The starting design is an 82-residue minibinder modelled against a limonene-1,2-epoxide hydrolase domain-containing protein from Alphaproteobacteria.

Target sequence: MAFLDAFHVAGTPDFAGLAAYFAEDGYYQPLVPATERMVGRAAIASALEKQYQTYYECACEIHASAAMGRFVFTERTDHVTLYAGDRKVGSRVCAVFEFNDHGDIAGWREYWDTGDVMRQMGISAEALAAAM

Starting design: SLKEAKRLKRQLLKALKEQVNLIENGFNKEKFEKASQEFEDTAKELYEKGLGSVLDDKIKDDGVEFSIEEAVQMLLFMGSFR

Predicted structure:
Amino acid sequence: MAFLDAFHVAGTPDFAGLAAYFAEDGYYQPLVPATERMVGRAAIASALEKQYQTYYECACEIHASAAMGRFVFTERTDHVTLYAGDRKVGSRVCAVFEFNDHGDIAGWREYWDTGDVMRQMGISAEALAAAM
Amino acid sequence: SLKEAKRLKRQLLKALKEQVNLIENGFNKEKFEKASQEFEDTAKELYEKGLGSVLDDKIKDDGVEFSIEEAVQMLLFMGSFR
């Protein structure tokens, strides 16, 4: 939970500090199963930095969490405001955190619906095709 | 000219549609970056020809309205997770 709280500091997060929560060989998978796993602290920091280039507010609303052994499961909604027209978007996310014996994040993977987010923004292949 | 603006607008929309397809149906970073570059190249041509207002053209989908430029930013957002 402290890791998710680190994203909600005022201004730009410390991406190297966020990556330090991970084991050296830990991974981040932003969308299961569609994306590759980003392995290692440098790759993770870069991936997080890239995400923050497109929005300027992020509020994490945790609905539920549970722990089972070395796993932590969360359900949350990420409320972000995009630079594009100051659009507010909410992504409902289920996440799995896997920890090693030292308490570092060995893996972080996320499940969410890209179509739901795109519908909130109003962007679709059909709309673009119709505008042609 | 109007004919030229329509041609370039279709090129912009085709590039955006490819980016949407890659997000929904099988992301490929190289293809996504290529589509993004094709959009940028076409937008530069529009500006050079004095047709940059095409980027402000509105697209509507079931009560939601956005400009072509806003669609680019929204697609960059979706692509940042990849």

The binder's first helix lies along the target's C-terminal stretch, Ala125 to Met132. Its two strands meet the target around Gly122 and Arg87, and its fourth helix covers a largely hydrophobic target surface including Tyr55, Trp112 and Met121. Every structure and effect on binding here is a computational prediction, not a measurement.

The first variant, F77R+S80D, changes binder Phe77, which rests on target Thr54, Tyr55, Leu82 and Met121, and binder Ser80, beside target Lys50 and Gln51. Its predicted grip is looser than before. No reliable bound arrangement emerges, though putting charge into a hydrophobic site is a plausible cause.

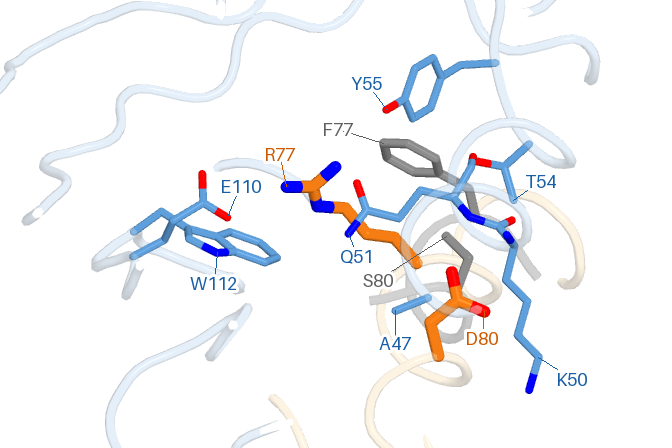
F77R+S80D near target Lys50, Gln51 and Tyr55, with old side chains gray, new ones orange and target residues blue. These views use one predicted model apiece and draw its polar contacts as dashes; the text goes by what most predictions agree on, which may be fewer bonds.

In L13F+K17I+D61N+L76Q, binder Leu13 and Lys17 start against the target's C-terminal stretch, binder Asp61 hydrogen-bonds to target Ser124, and binder Leu76 grazes target Thr54. With these substitutions, the target is expected to find the binder a far tighter partner, and all are kept. Phe13 and Ile17 both touch target Leu128 and Met132, Asn61 hydrogen-bonds to the backbone of target Gly122, and Gln76 makes no lasting contact. Isoleucine may suit this nonpolar patch better than lysine, but its contribution is not isolated.

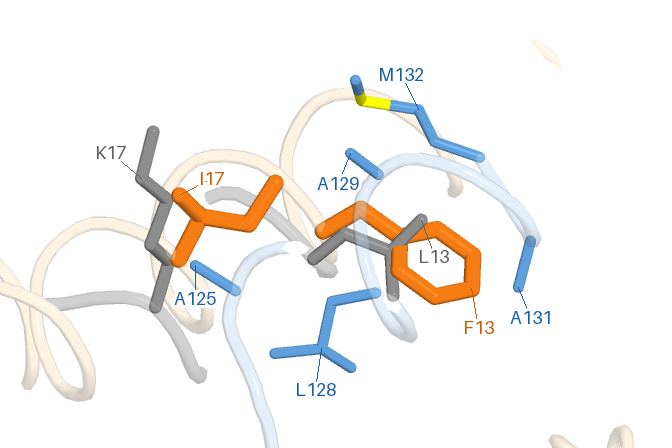
K17I and L13F beside target Leu128, Ala131 and Met132.

I17P replaces the isoleucine lying against target Leu128, Ala129 and Met132. Predicted binding is far down against the best design so far. Proline still reaches the patch, but binder Arg10 loses target Met132. Lacking a backbone NH, proline probably disturbs the first helix.

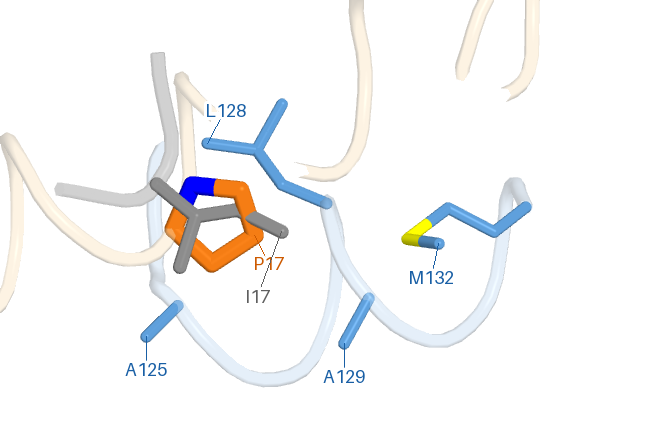
I17P beside target Ala125, Leu128 and Ala129.

F13W enlarges the ring touching target Leu128, Ala131 and Met132. In this binder, it reduces modelled binding. Tryptophan keeps those neighbours and hydrogen-bonds to the backbone of target Leu128, yet binder Ile17 loses target Met132. The bulk may cost more than the bond returns.

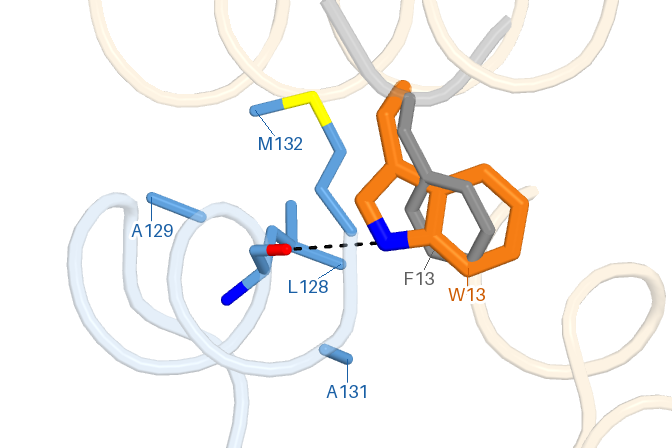
F13W with target Leu128, Ala131 and Met132.

R10Y+N61W alters binder Arg10, which touches target Met132, and binder Asn61, bonded to target Gly122. The pair appears strongly detrimental to predicted binding. Tyr10 retains its neighbour, while Trp61 gives up the hydrogen bond and lies against target Glu126, Ala127 and Ala130. Losing that compact polar link may matter, though either substitution could be responsible.

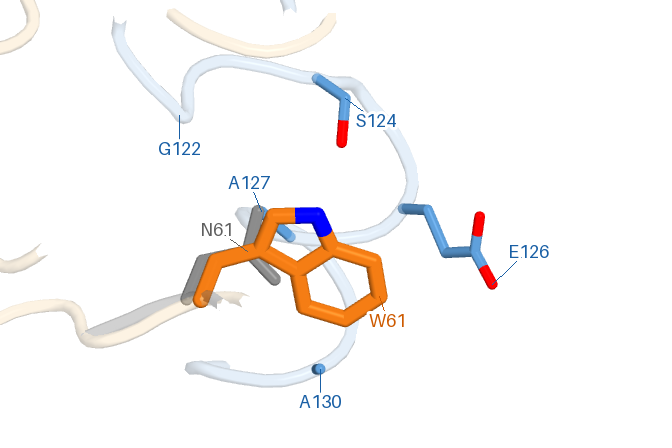
N61W near target Gly122, Glu126 and Ala127.

F66Y adds a hydroxyl to the second-strand ring that sits on target Gly122 and Ile123. The variant's computed grip is tighter than before, and it becomes the best design so far. Tyrosine preserves both contacts and adds a hydrogen bond to the backbone of target Gly122. That bond could help, although contacts elsewhere shift too.

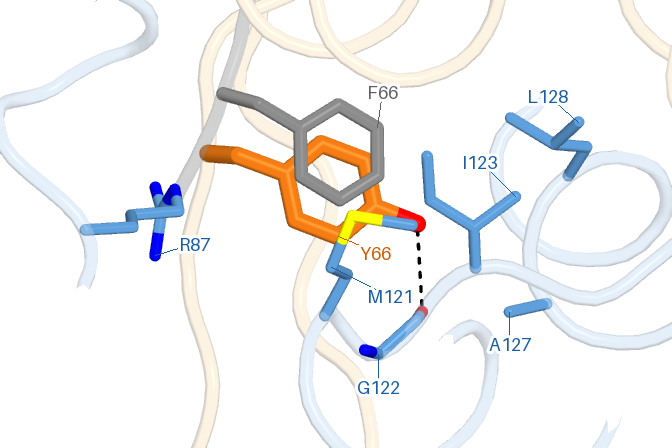
F66Y beside target Gly122 and Ile123.

E70P replaces the fourth-helix glutamate that forms a salt bridge with target Arg87. If it is built in, the target is predicted to find a far looser partner. Proline touches target Ala84 instead, and binder Glu65 loses its backbone hydrogen bond to target Arg87. Lost charge pairing and a constrained backbone probably both contribute.

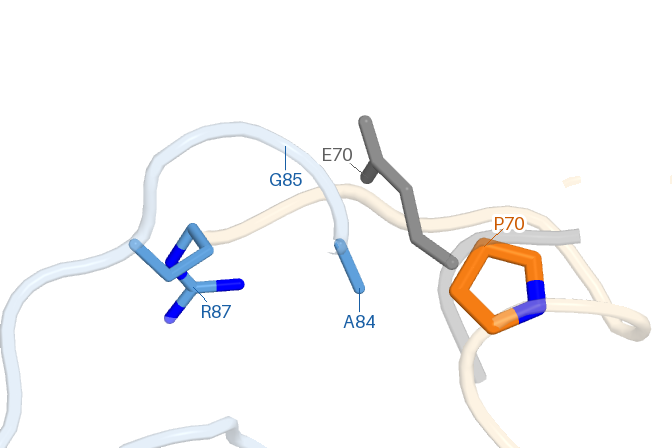
E70P near target Ala84 and Arg87.

I17W exchanges the isoleucine now touching target Leu128 and Ala129. Computed binding falls far below that of the best design so far. Tryptophan only skims the patch, suggesting that its broad ring cannot settle where a compact aliphatic group does.

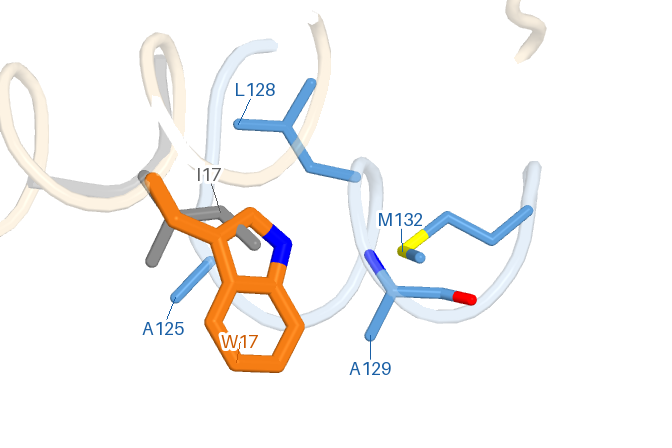
I17W beside target Leu128, Ala129 and Met132.

M78F changes the fourth-helix methionine nestled among target Trp112, Thr114, Val117, Met118 and Met121. Here the substitution reduces predicted binding. Phenylalanine loses target Trp112 while keeping the rest, and the backbone bond from binder Glu65 disappears. A flexible chain likely follows this surface better than a rigid ring.

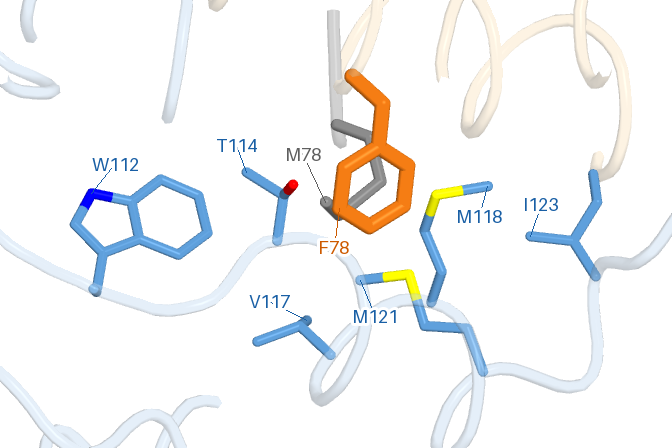
M78F among target Trp112, Val117, Met118 and Met121.

E65R+E70Q changes both binder glutamates that engage target Arg87, one by a backbone hydrogen bond and one by a salt bridge. The combination appears highly detrimental to modelled binding. Both links vanish, leaving Arg65 brushing target Gly85 and Gln70 against target Ala84. The target's arginine probably favors an acidic neighbourhood, though the substitutions cannot be judged separately.

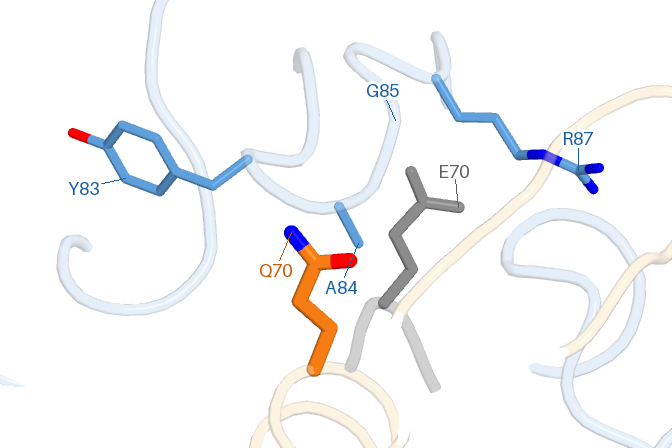
E70Q near target Ala84, Gly85 and Arg87.

F13L restores the starting leucine where phenylalanine touches target Leu128, Ala131 and Met132. The predicted grip is tighter than before, and leucine is carried forward. It gives up target Leu128, but binder Lys14 gains target Met132 and binder Ile59 gains target Ala127. A smaller residue may let its neighbours settle closer, so the earlier combination probably succeeded despite L13F.

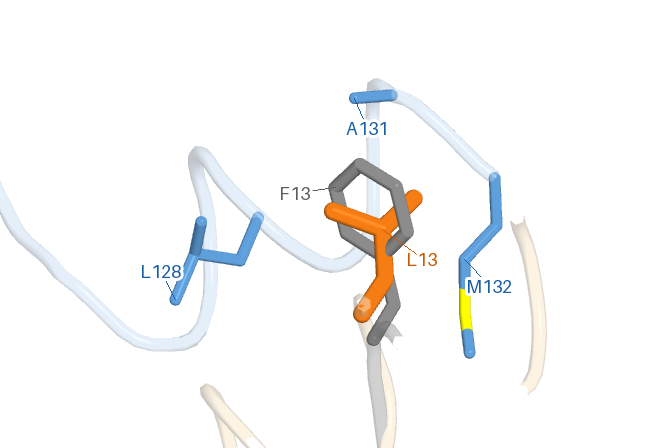
F13L with target Leu128, Ala131 and Met132.

V20L lengthens the first-helix valine between target Met118 and Ala125. With leucine there, the target is expected to find the binder a much looser partner. The side chain leaves target Met118 and meets target Ile123, Ser124 and Ala125, which suggests a space sized for valine.

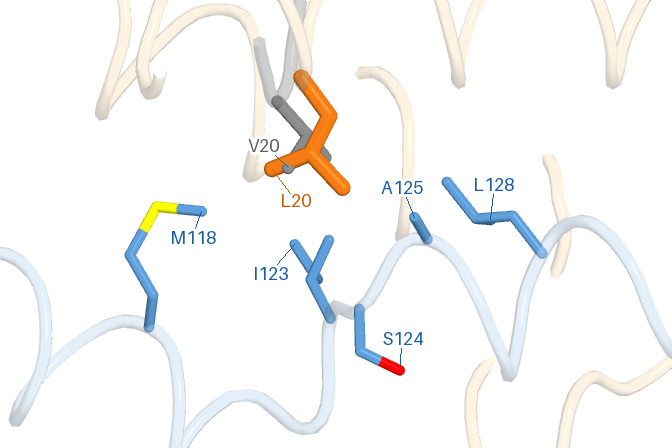
V20L among target Met118, Ile123, Ser124 and Ala125.

S80Y replaces the serine beside target Lys50 and Gln51. Modelled binding is sharply down against the best design so far. Tyrosine keeps both contacts and hydrogen-bonds to the backbone of target Ala47, while binder Phe77 loses target Val89. The large ring may nudge the fourth helix out of position.

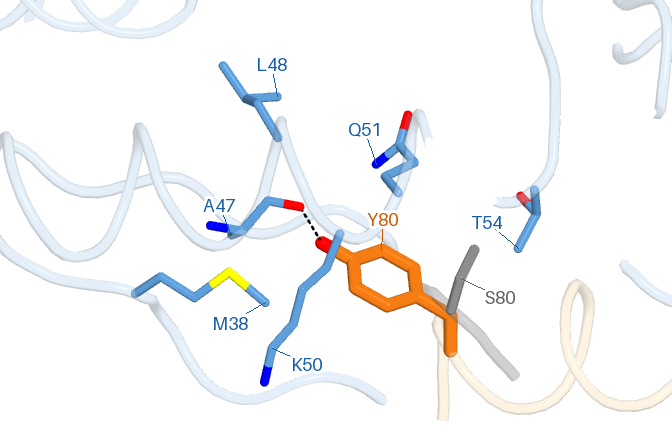
S80Y near target Ala47, Lys50 and Gln51.

L16E+R82F changes binder Leu16, which touches target Leu128, and the binder's terminal Arg82, which hovers near target Leu31, Thr35 and Lys50. The pair boosts predicted binding, and both are kept. Glu16 scarcely reaches the target, but Phe82 rests on target Leu31 and Thr35, and binder Leu13 picks up target Leu128. A new hydrophobic contact at the terminus is a plausible explanation, although neither substitution is tested alone.

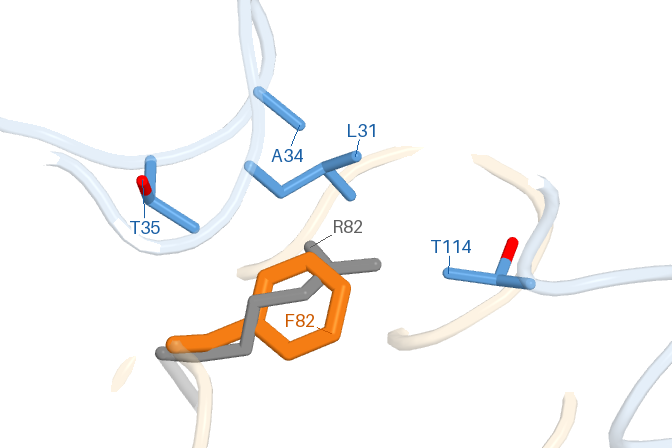
R82F beside target Leu31 and Thr35.

Y66F removes the hydroxyl from the tyrosine bonded to target Gly122. It appears inconsequential for computed binding, so tyrosine stays. Phenylalanine loses the bond but still covers target Gly122 and Ile123. The bond thus seems dispensable here, and the contacts do not explain why tyrosine helped earlier.

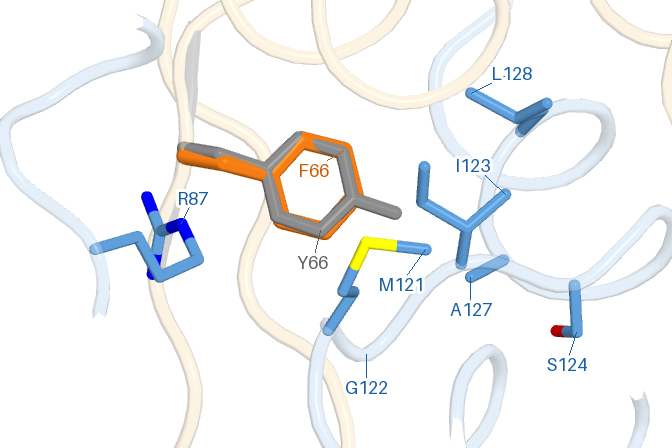
Y66F beside target Gly122 and Ile123.

N21W+M74W replaces binder Asn21, which grazes target Ala125, and binder Met74, which lies against target Arg87, Met121 and Ile123. The variant's modelled grip is looser than before. Trp21 finds no stable partner, while Trp74 adds target Leu82 and a hydrogen bond to the backbone of target Ala84. However, binder Glu70 loses its salt bridge, perhaps through crowding, which may outweigh those gains.

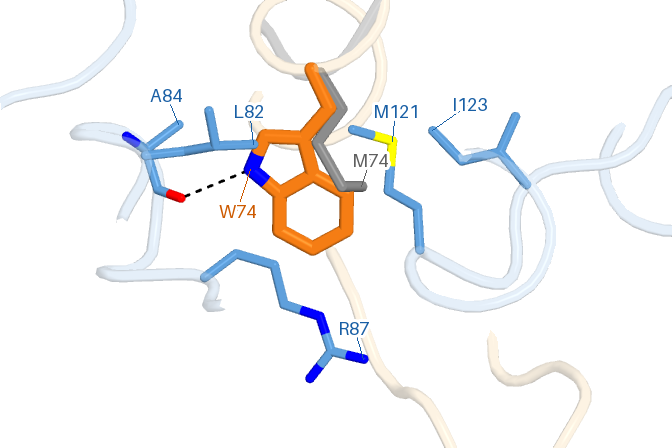
M74W among target Leu82, Ala84, Arg87 and Met121.

E24D shortens a glutamate that now only brushes target Met118. The target is predicted to find an essentially unchanged partner, and glutamate stays. Aspartate is similarly peripheral, which probably explains the tolerance.

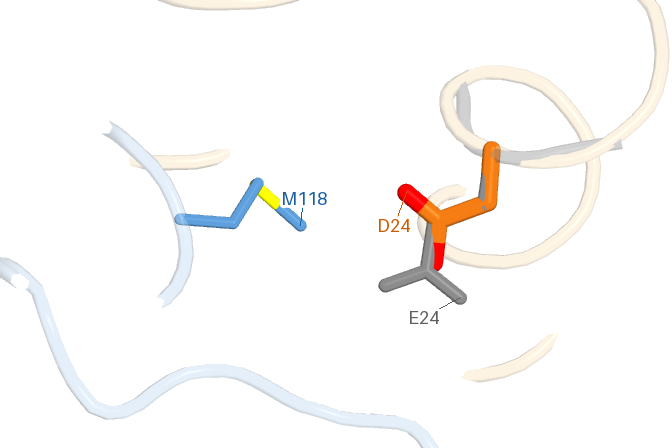
E24D near target Met118.

V64I extends the second-strand valine touching target Met121 and Gly122. Computed binding is about level with the best design so far, which keeps valine. Isoleucine makes the same contacts, so its extra carbon seems to add little.

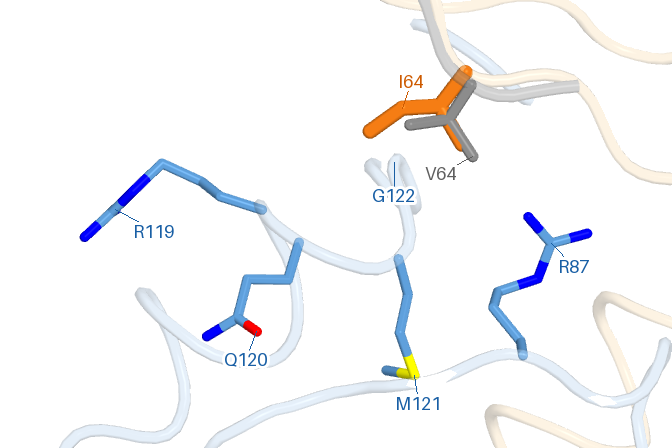
V64I beside target Met121 and Gly122.

F82Y adds a hydroxyl to the terminal ring on target Leu31 and Thr35. In this binder, it does not appreciably alter predicted binding, and phenylalanine stays. Tyrosine retains only target Thr35, suggesting some latitude at the chain's end.

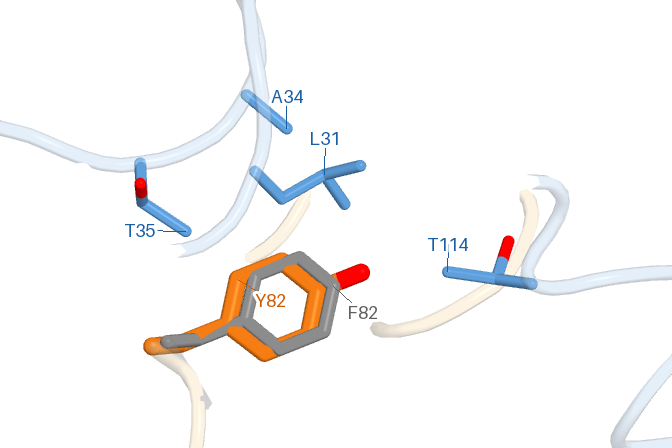
F82Y near target Leu31 and Thr35.

The best design overall carries L16E+K17I+D61N+F66Y+L76Q+R82F. It has a confidently modelled interface and is predicted to bind far better than the start.

Final design: SLKEAKRLKRQLLKAEIEQVNLIENGFNKEKFEKASQEFEDTAKELYEKGLGSVLDDKIKNDGVEYSIEEAVQMLQFMGSFF

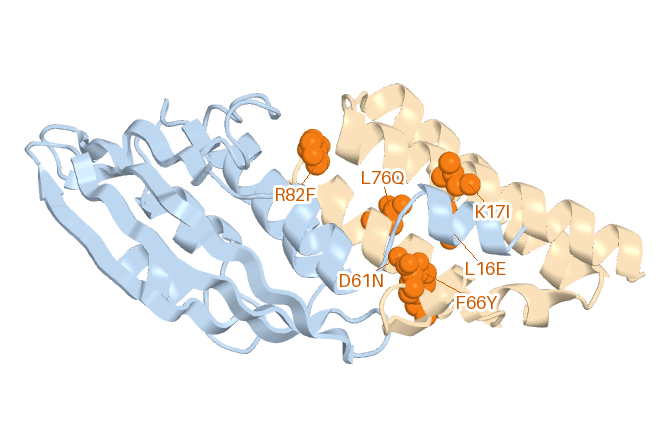
The whole final complex, with the target pale blue, the binder pale orange and side chains that differ from the start as orange spheres.

For this target, the predictions favor a hydrophobic fourth helix, with flexible Met74 and Met78 around target Met121, aromatic Phe77 against target Tyr55, and Phe81 against target Trp112. They also favor a small serine at binder position 80, and accept either phenylalanine or tyrosine at 82. On the first helix, modest aliphatic side chains (Leu13, Ile17 and Val20) best suit the target's C-terminal region. The favored polar links run from binder Glu65 and Glu70 to target Arg87 and from binder Asn61 to the backbone of target Gly122, which an aromatic ring at binder position 66 also covers.

The predictions disfavor proline in the contacting helices, loss of the salt bridge, charges introduced together at binder positions 77 and 80, and extra bulk at 13, 17, 20, 78 or 80, even when the larger side chain brings a new hydrogen bond.